Engineer: The hallmark of an Hpt domain is the histidine that relays a phosphoryl group in signalling. Our target is an Hpt domain-containing protein from an Alphaproteobacteria bacterium: MTDSANTEVEHLQADQINSLISAAGVDGTREIMDTFWRSTTDLLAALASQIAEKSLPTAAGTAHAIKGSAANVGAVSLAQTASDIEVACKSGATEDAKNLLGPADENFKAVRKCFDELLAKA

The starting design is an 87-residue minibinder: NDLDLSEKFRKRLKKILSKQPDFTDEQKEQLIKLLRKFFKIDFDKIDSLADDDDDDEKAEDFLEGLEQNPEFTDKLIKAFLKRIQNQ

Analyst: Every structure and outcome here is a computational prediction, with no assay behind it. Each step makes substitutions in the reference, the best binder so far.

Engineer: What does Glu64Asp do in helix 4?

Analyst: It gives a predicted gain and becomes the reference. The starting design has no reliable placement on the target, whereas Asp64 now rests against the target's His64 and hydrogen-bonds to it. With no earlier pose to compare, the cause is uncertain.

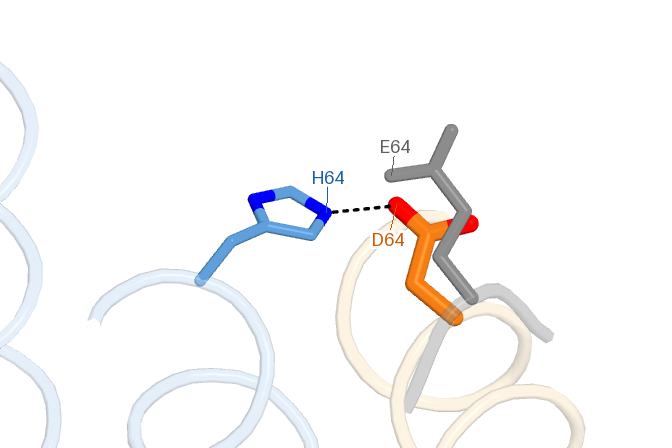
Glu64Asp beside the target's His64, with the old side chain gray, the new one orange and target residues blue. Dashes in these pictures mark polar contacts in a single prediction; the description keeps to bonds found in a majority of the models.

Engineer: And Phe62Leu, in the same helix?

Analyst: That is predicted to strengthen binding, and it stays. Leucine keeps phenylalanine's backbone hydrogen bond to the target's Asn72 and adds packing against Ala71 and Asn72. The smaller, flexible side chain probably fits this surface better.

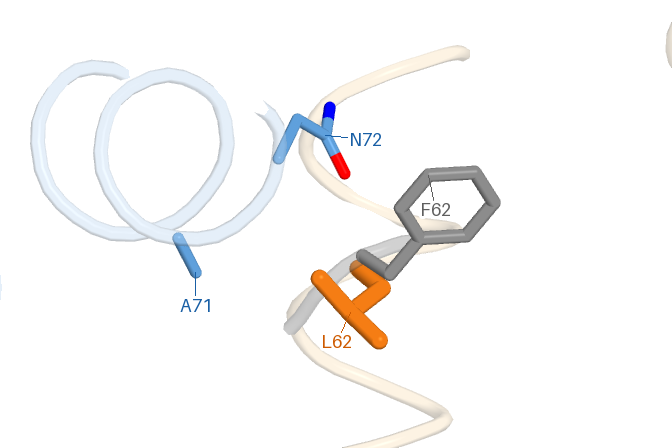
Phe62Leu with the target's Ala71 and Asn72.

Engineer: What about Ile32Val in helix 2?

Analyst: Predicted binding is essentially unchanged, so the reference stands. Neither side chain steadily touches the target, and elsewhere some packing is gained and some lost.

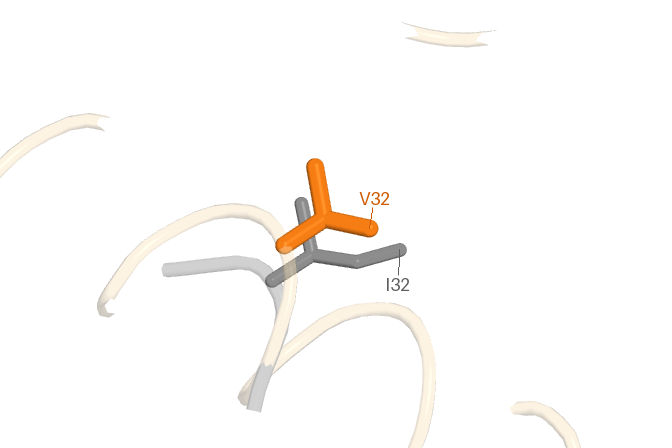
Ile32Val, with no target residue near enough to draw.

Engineer: Arg83His, in helix 5?

Analyst: A predicted gain, carried forward. Like arginine, histidine hydrogen-bonds to the backbone of the target's Ser22 and lies against Ala23, but it also reaches Ala24. A compact ring may sit closer to these small residues, and binder Lys75 and Ala79 pick up packing too.

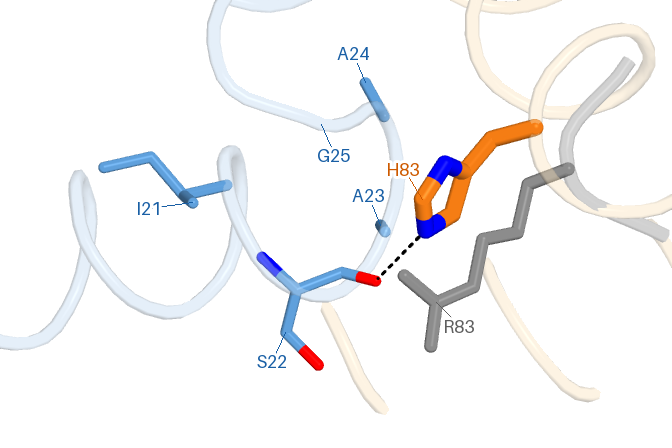
Arg83His with target residues Ile21 through Gly25.

Engineer: How does Leu66Thr/Phe80Leu/His83Val fare across helices 4 and 5?

Analyst: The predicted loss is large, and the reference stays. No dependable pose remains. Leu66 only grazed the target's Asn72, but Phe80 covered Leu20, Ala23, Ala24 and Ile32, and His83 bonded to Ser22. Shrinking both rings may undo that anchorage, though the three effects cannot be separated.

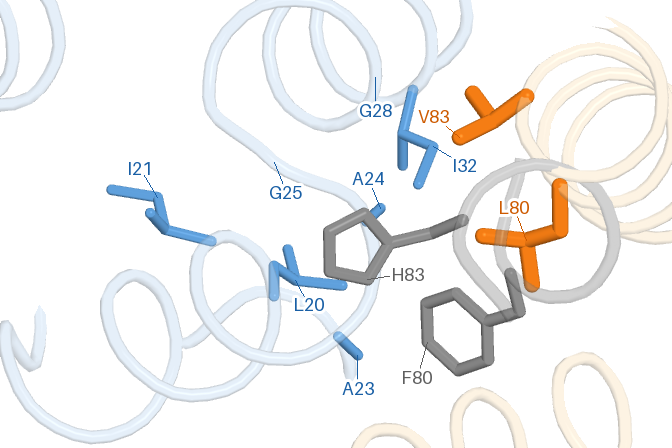
Phe80Leu/His83Val with target residues including Leu20, Ala23, Ala24 and Ile32.

Engineer: Phe38Leu/Leu76Tyr, in helices 2 and 5?

Analyst: It is predicted to weaken binding sharply and is dropped. Leu38 still meets the target's Ser19 and Leu20 but loses phenylalanine's packing and backbone hydrogen bond with Gln16. Tyr76 extends from the target's Ile32 to Leu20 and hydrogen-bonds to Asn72, while binder Lys75 slips off Glu31 and Ile32. Either substitution could be responsible.

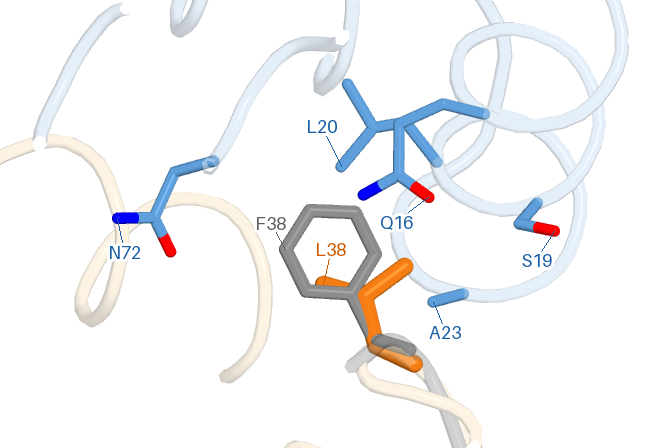
Phe38Leu with target residues including Gln16, Ser19 and Leu20.

Engineer: Asn1Ser/Phe39Trp, at the N-terminus and in helix 2?

Analyst: The pair brings a predicted gain and joins the reference. Position 1 has no steady target contact either way. Phe39 leaned on the target's Asn72, whereas tryptophan, with its ring NH, hydrogen-bonds to it. Binder Lys40 also gains a bond to Ser19. Trp39 is the likelier contributor, but is not tested alone.

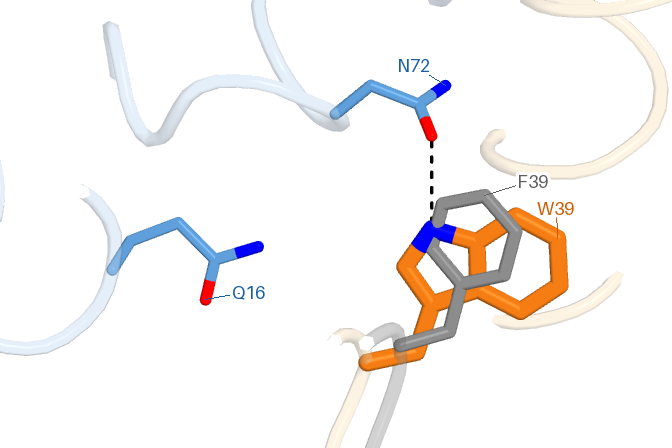
Phe39Trp with the target's Gln16 and Asn72.

Engineer: What comes of Phe38Tyr/Phe72Ala, in helices 2 and 5?

Analyst: A large predicted loss, so neither is kept. Tyr38 holds the target's Gln16 but leaves Ser19 and Leu20. Binder Phe72 spanned the target's Ile32, Phe36, Asn72 and Val73, while alanine touches only Thr35 and Phe36. Both changes plausibly uncover hydrophobic surface.

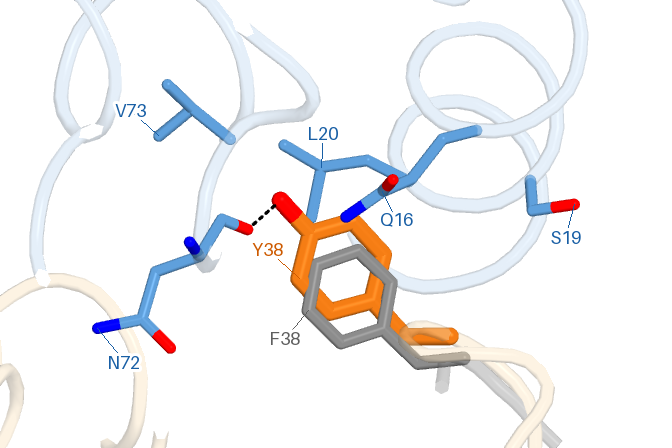
Phe38Tyr with target residues including Gln16, Ser19 and Leu20.

Engineer: And Phe80Tyr, in helix 5?

Analyst: This is predicted to weaken binding greatly, and Phe80 stays. Of its target partners Leu20, Ala23 and Ala24, tyrosine retains only Ala23. That nonpolar patch probably offers the added hydroxyl neither room nor a hydrogen-bond partner.

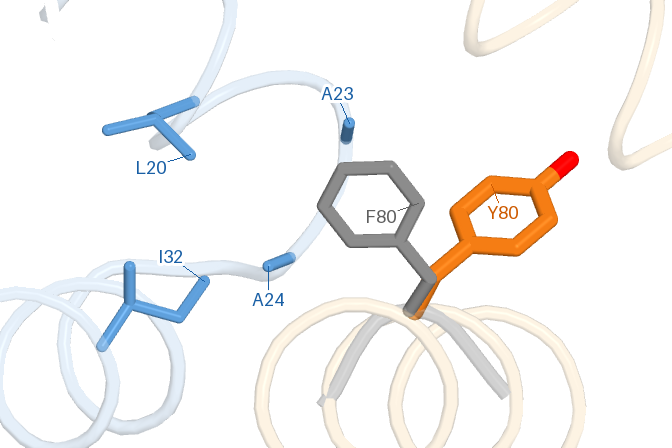
Phe80Tyr with the target's Leu20, Ala23, Ala24 and Ile32.

Engineer: Phe9Ile/Asp56Val, in helices 1 and 4?

Analyst: A predicted gain, and both are adopted. Neither position steadily contacts the target before or after, so any effect seems indirect. Binder Phe72 adds packing with the target's Ser69, and Phe80 with Ile32.

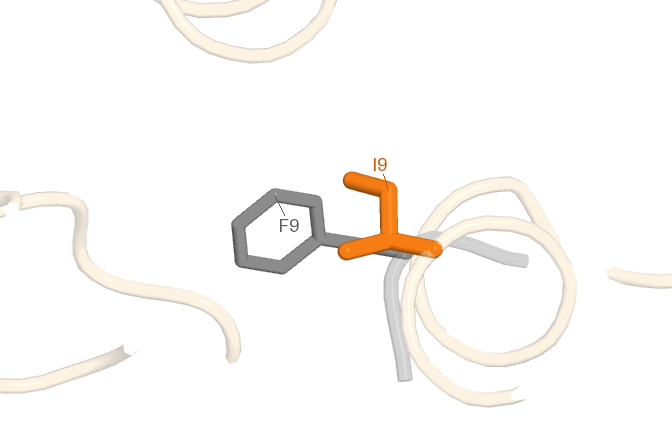
Phe9Ile, with no target residue within drawing range.

Engineer: Ser18Asp/Lys58Phe/Lys82Arg, in helices 1, 4 and 5?

Analyst: Together they are predicted to strengthen binding, making a new reference. None of the old residues had a steady target contact. Asp18 still has none, Phe58 brushes the target's Ala71, and Arg82 forms a salt bridge with Glu31. Binder Lys40 gains a hydrogen bond to Gln16, while Gln68 loses one to Ala65. Arginine's reach may help, but its share is unknown.

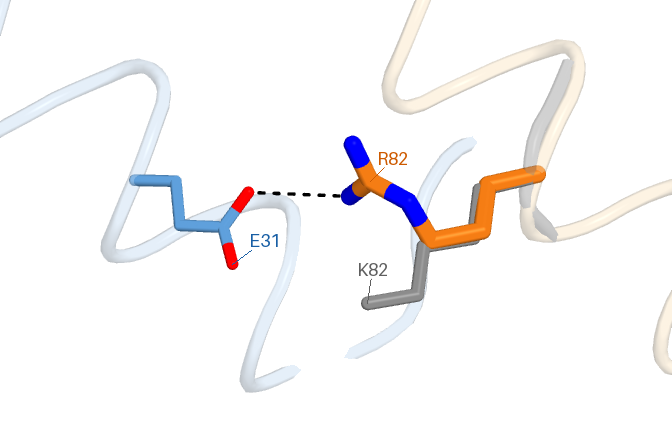
Lys82Arg with the target's Glu31.

Engineer: What happens with Phe38Gly in helix 2?

Analyst: The predicted loss is large, and it is discarded. The ring rested on the target's Gln16, Ser19 and Leu20, which glycine hardly reaches. Neighbouring binder Lys40 loses both hydrogen bonds, suggesting the whole segment loosens.

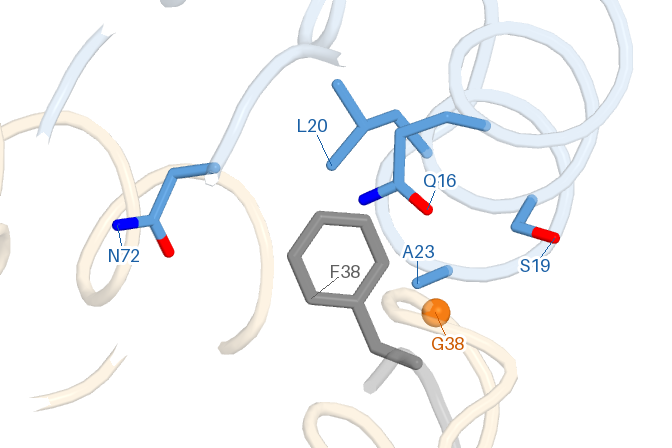
Phe38Gly with target residues including Gln16, Ser19 and Leu20.

Engineer: Leu34Gln/His83Trp, in helices 2 and 5?

Analyst: That is predicted to weaken binding, so the reference holds. Gln34 touches the target's Ala23 as leucine did. Trp83 keeps histidine's contacts and adds Gly25, while binder Lys75 leaves Ile32. These contacts do not clearly explain the result.

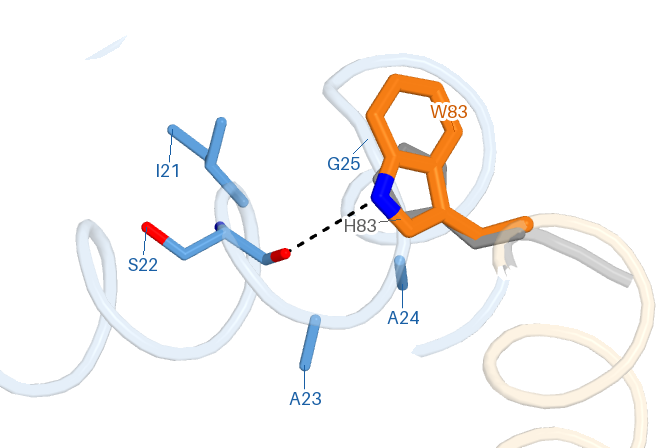
His83Trp with target residues Ile21 through Gly25.

Engineer: Leu34Gly/Lys75Glu, in those same helices?

Analyst: A predicted loss, and it is set aside. Gly34 gives up leucine's contact with the target's Ala23. Glu75 packs like lysine against the target's Glu31, Ile32 and Thr35, but brings a negative charge close to Glu31. Repulsion and lost packing may both contribute.

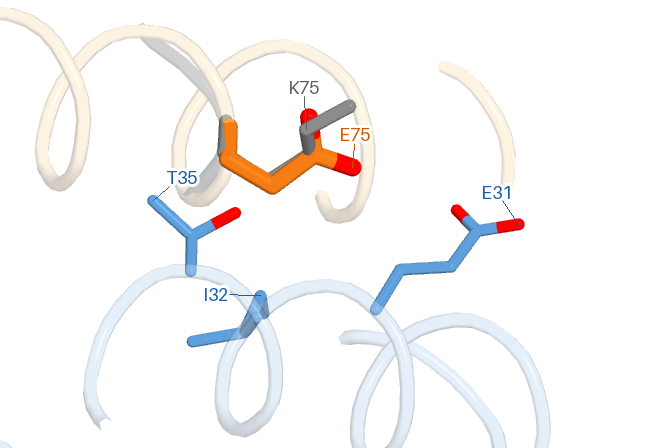
Lys75Glu with the target's Glu31, Ile32 and Thr35.

Engineer: Asp64Glu/Glu71Gln/Lys75Thr, in helices 4 and 5?

Analyst: Predicted binding stays about level, and the reference is retained. Glu64 engages the target's His64 just as aspartate does. Gln71 loses glutamate's salt bridge to the target's Arg38 and most contact with Thr35. Thr75 keeps lysine's packing and adds a hydrogen bond to Thr35, which may compensate.

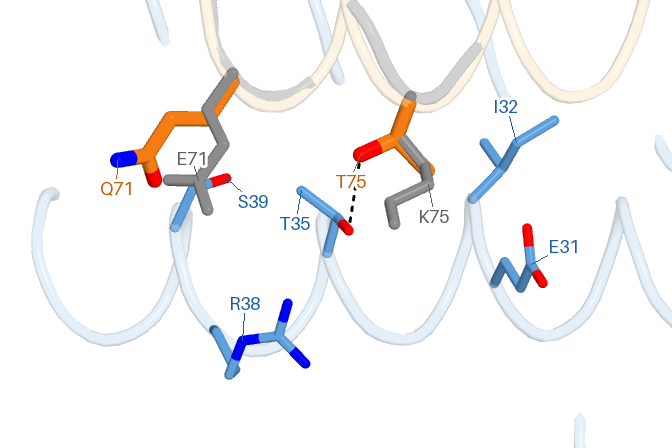
Glu71Gln/Lys75Thr with target residues including Glu31, Thr35 and Arg38.

Engineer: How about Phe38Ser in helix 2?

Analyst: It gives a predicted loss and is not kept. A backbone hydrogen bond to the target's Gln16 replaces the ring's packing on Gln16, Ser19 and Leu20. That bond may be why serine costs less than glycine, but it seems a poor trade for the ring.

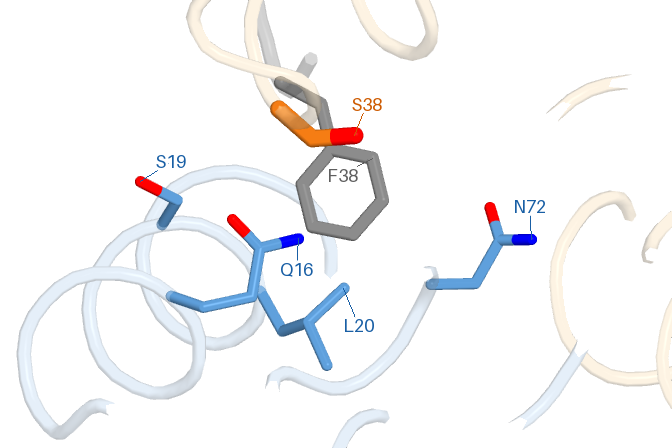
Phe38Ser with the target's Gln16, Ser19, Leu20 and Asn72.

Engineer: And Asp61Tyr, in helix 4?

Analyst: Binding is predicted to weaken substantially, so Asp61 remains. Tyrosine swaps a salt bridge with the target's Lys67 for packing against Lys67 and Ala71. Hydrogen bonds from binder Asp64 and Lys40 also vanish, although Asn69 gains one to Ser39. Lost charge and added bulk probably both matter.

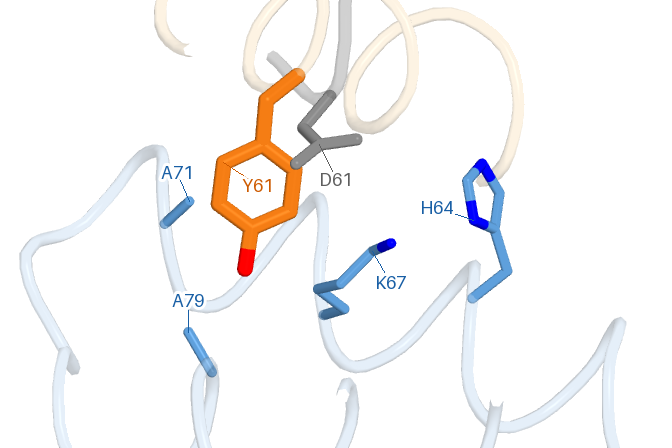
Asp61Tyr with target residues including His64, Lys67 and Ala71.

Engineer: Which design comes out best?

Analyst: The reference established by Ser18Asp/Lys58Phe/Lys82Arg, with a confidently modelled interface and a large predicted gain over the start: SDLDLSEKIRKRLKKILDKQPDFTDEQKEQLIKLLRKFWKIDFDKIDSLADDDDDVEFAEDLLDGLEQNPEFTDKLIKAFLRHIQNQ

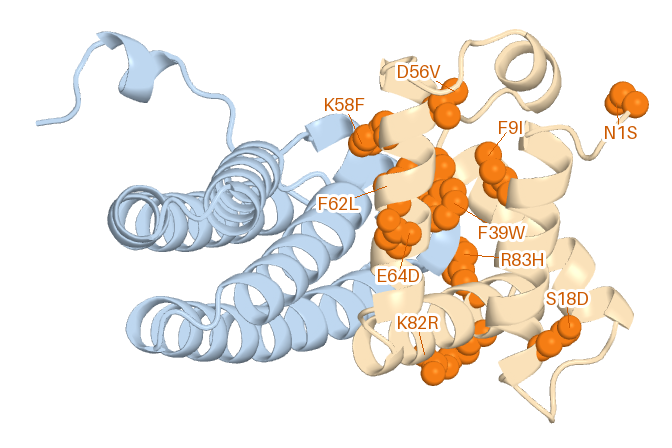
The final complex, with the target pale blue, the binder pale orange and side chains that differ from the start as orange spheres.

Engineer: So what does this target want from a binder?

Analyst: The predictions favor a nonpolar centre with matched polar edges. Binder Phe38 and Phe80 cover the target surface around Leu20, and single substitutions support both. Phe72 spans the target's Ile32, Phe36 and Val73, though it is only changed in combination. Binder Leu62 and Trp39 meet the target's Asn72, and compact His83 suits the Ser22 to Ala24 stretch.

At the edges, the models favor acidic side chains at binder positions 61 and 64, facing the target's Lys67 and His64. Binder Arg82 pairs with Glu31, and Lys40 hydrogen-bonds to Gln16 and Ser19. Positions 71 and 75 appear more tolerant. The predictions argue against shrinking the central phenylalanines, adding a hydroxyl at 80, putting a bulky neutral ring at 61 and, less certainly, placing negative charge beside the target's Glu31.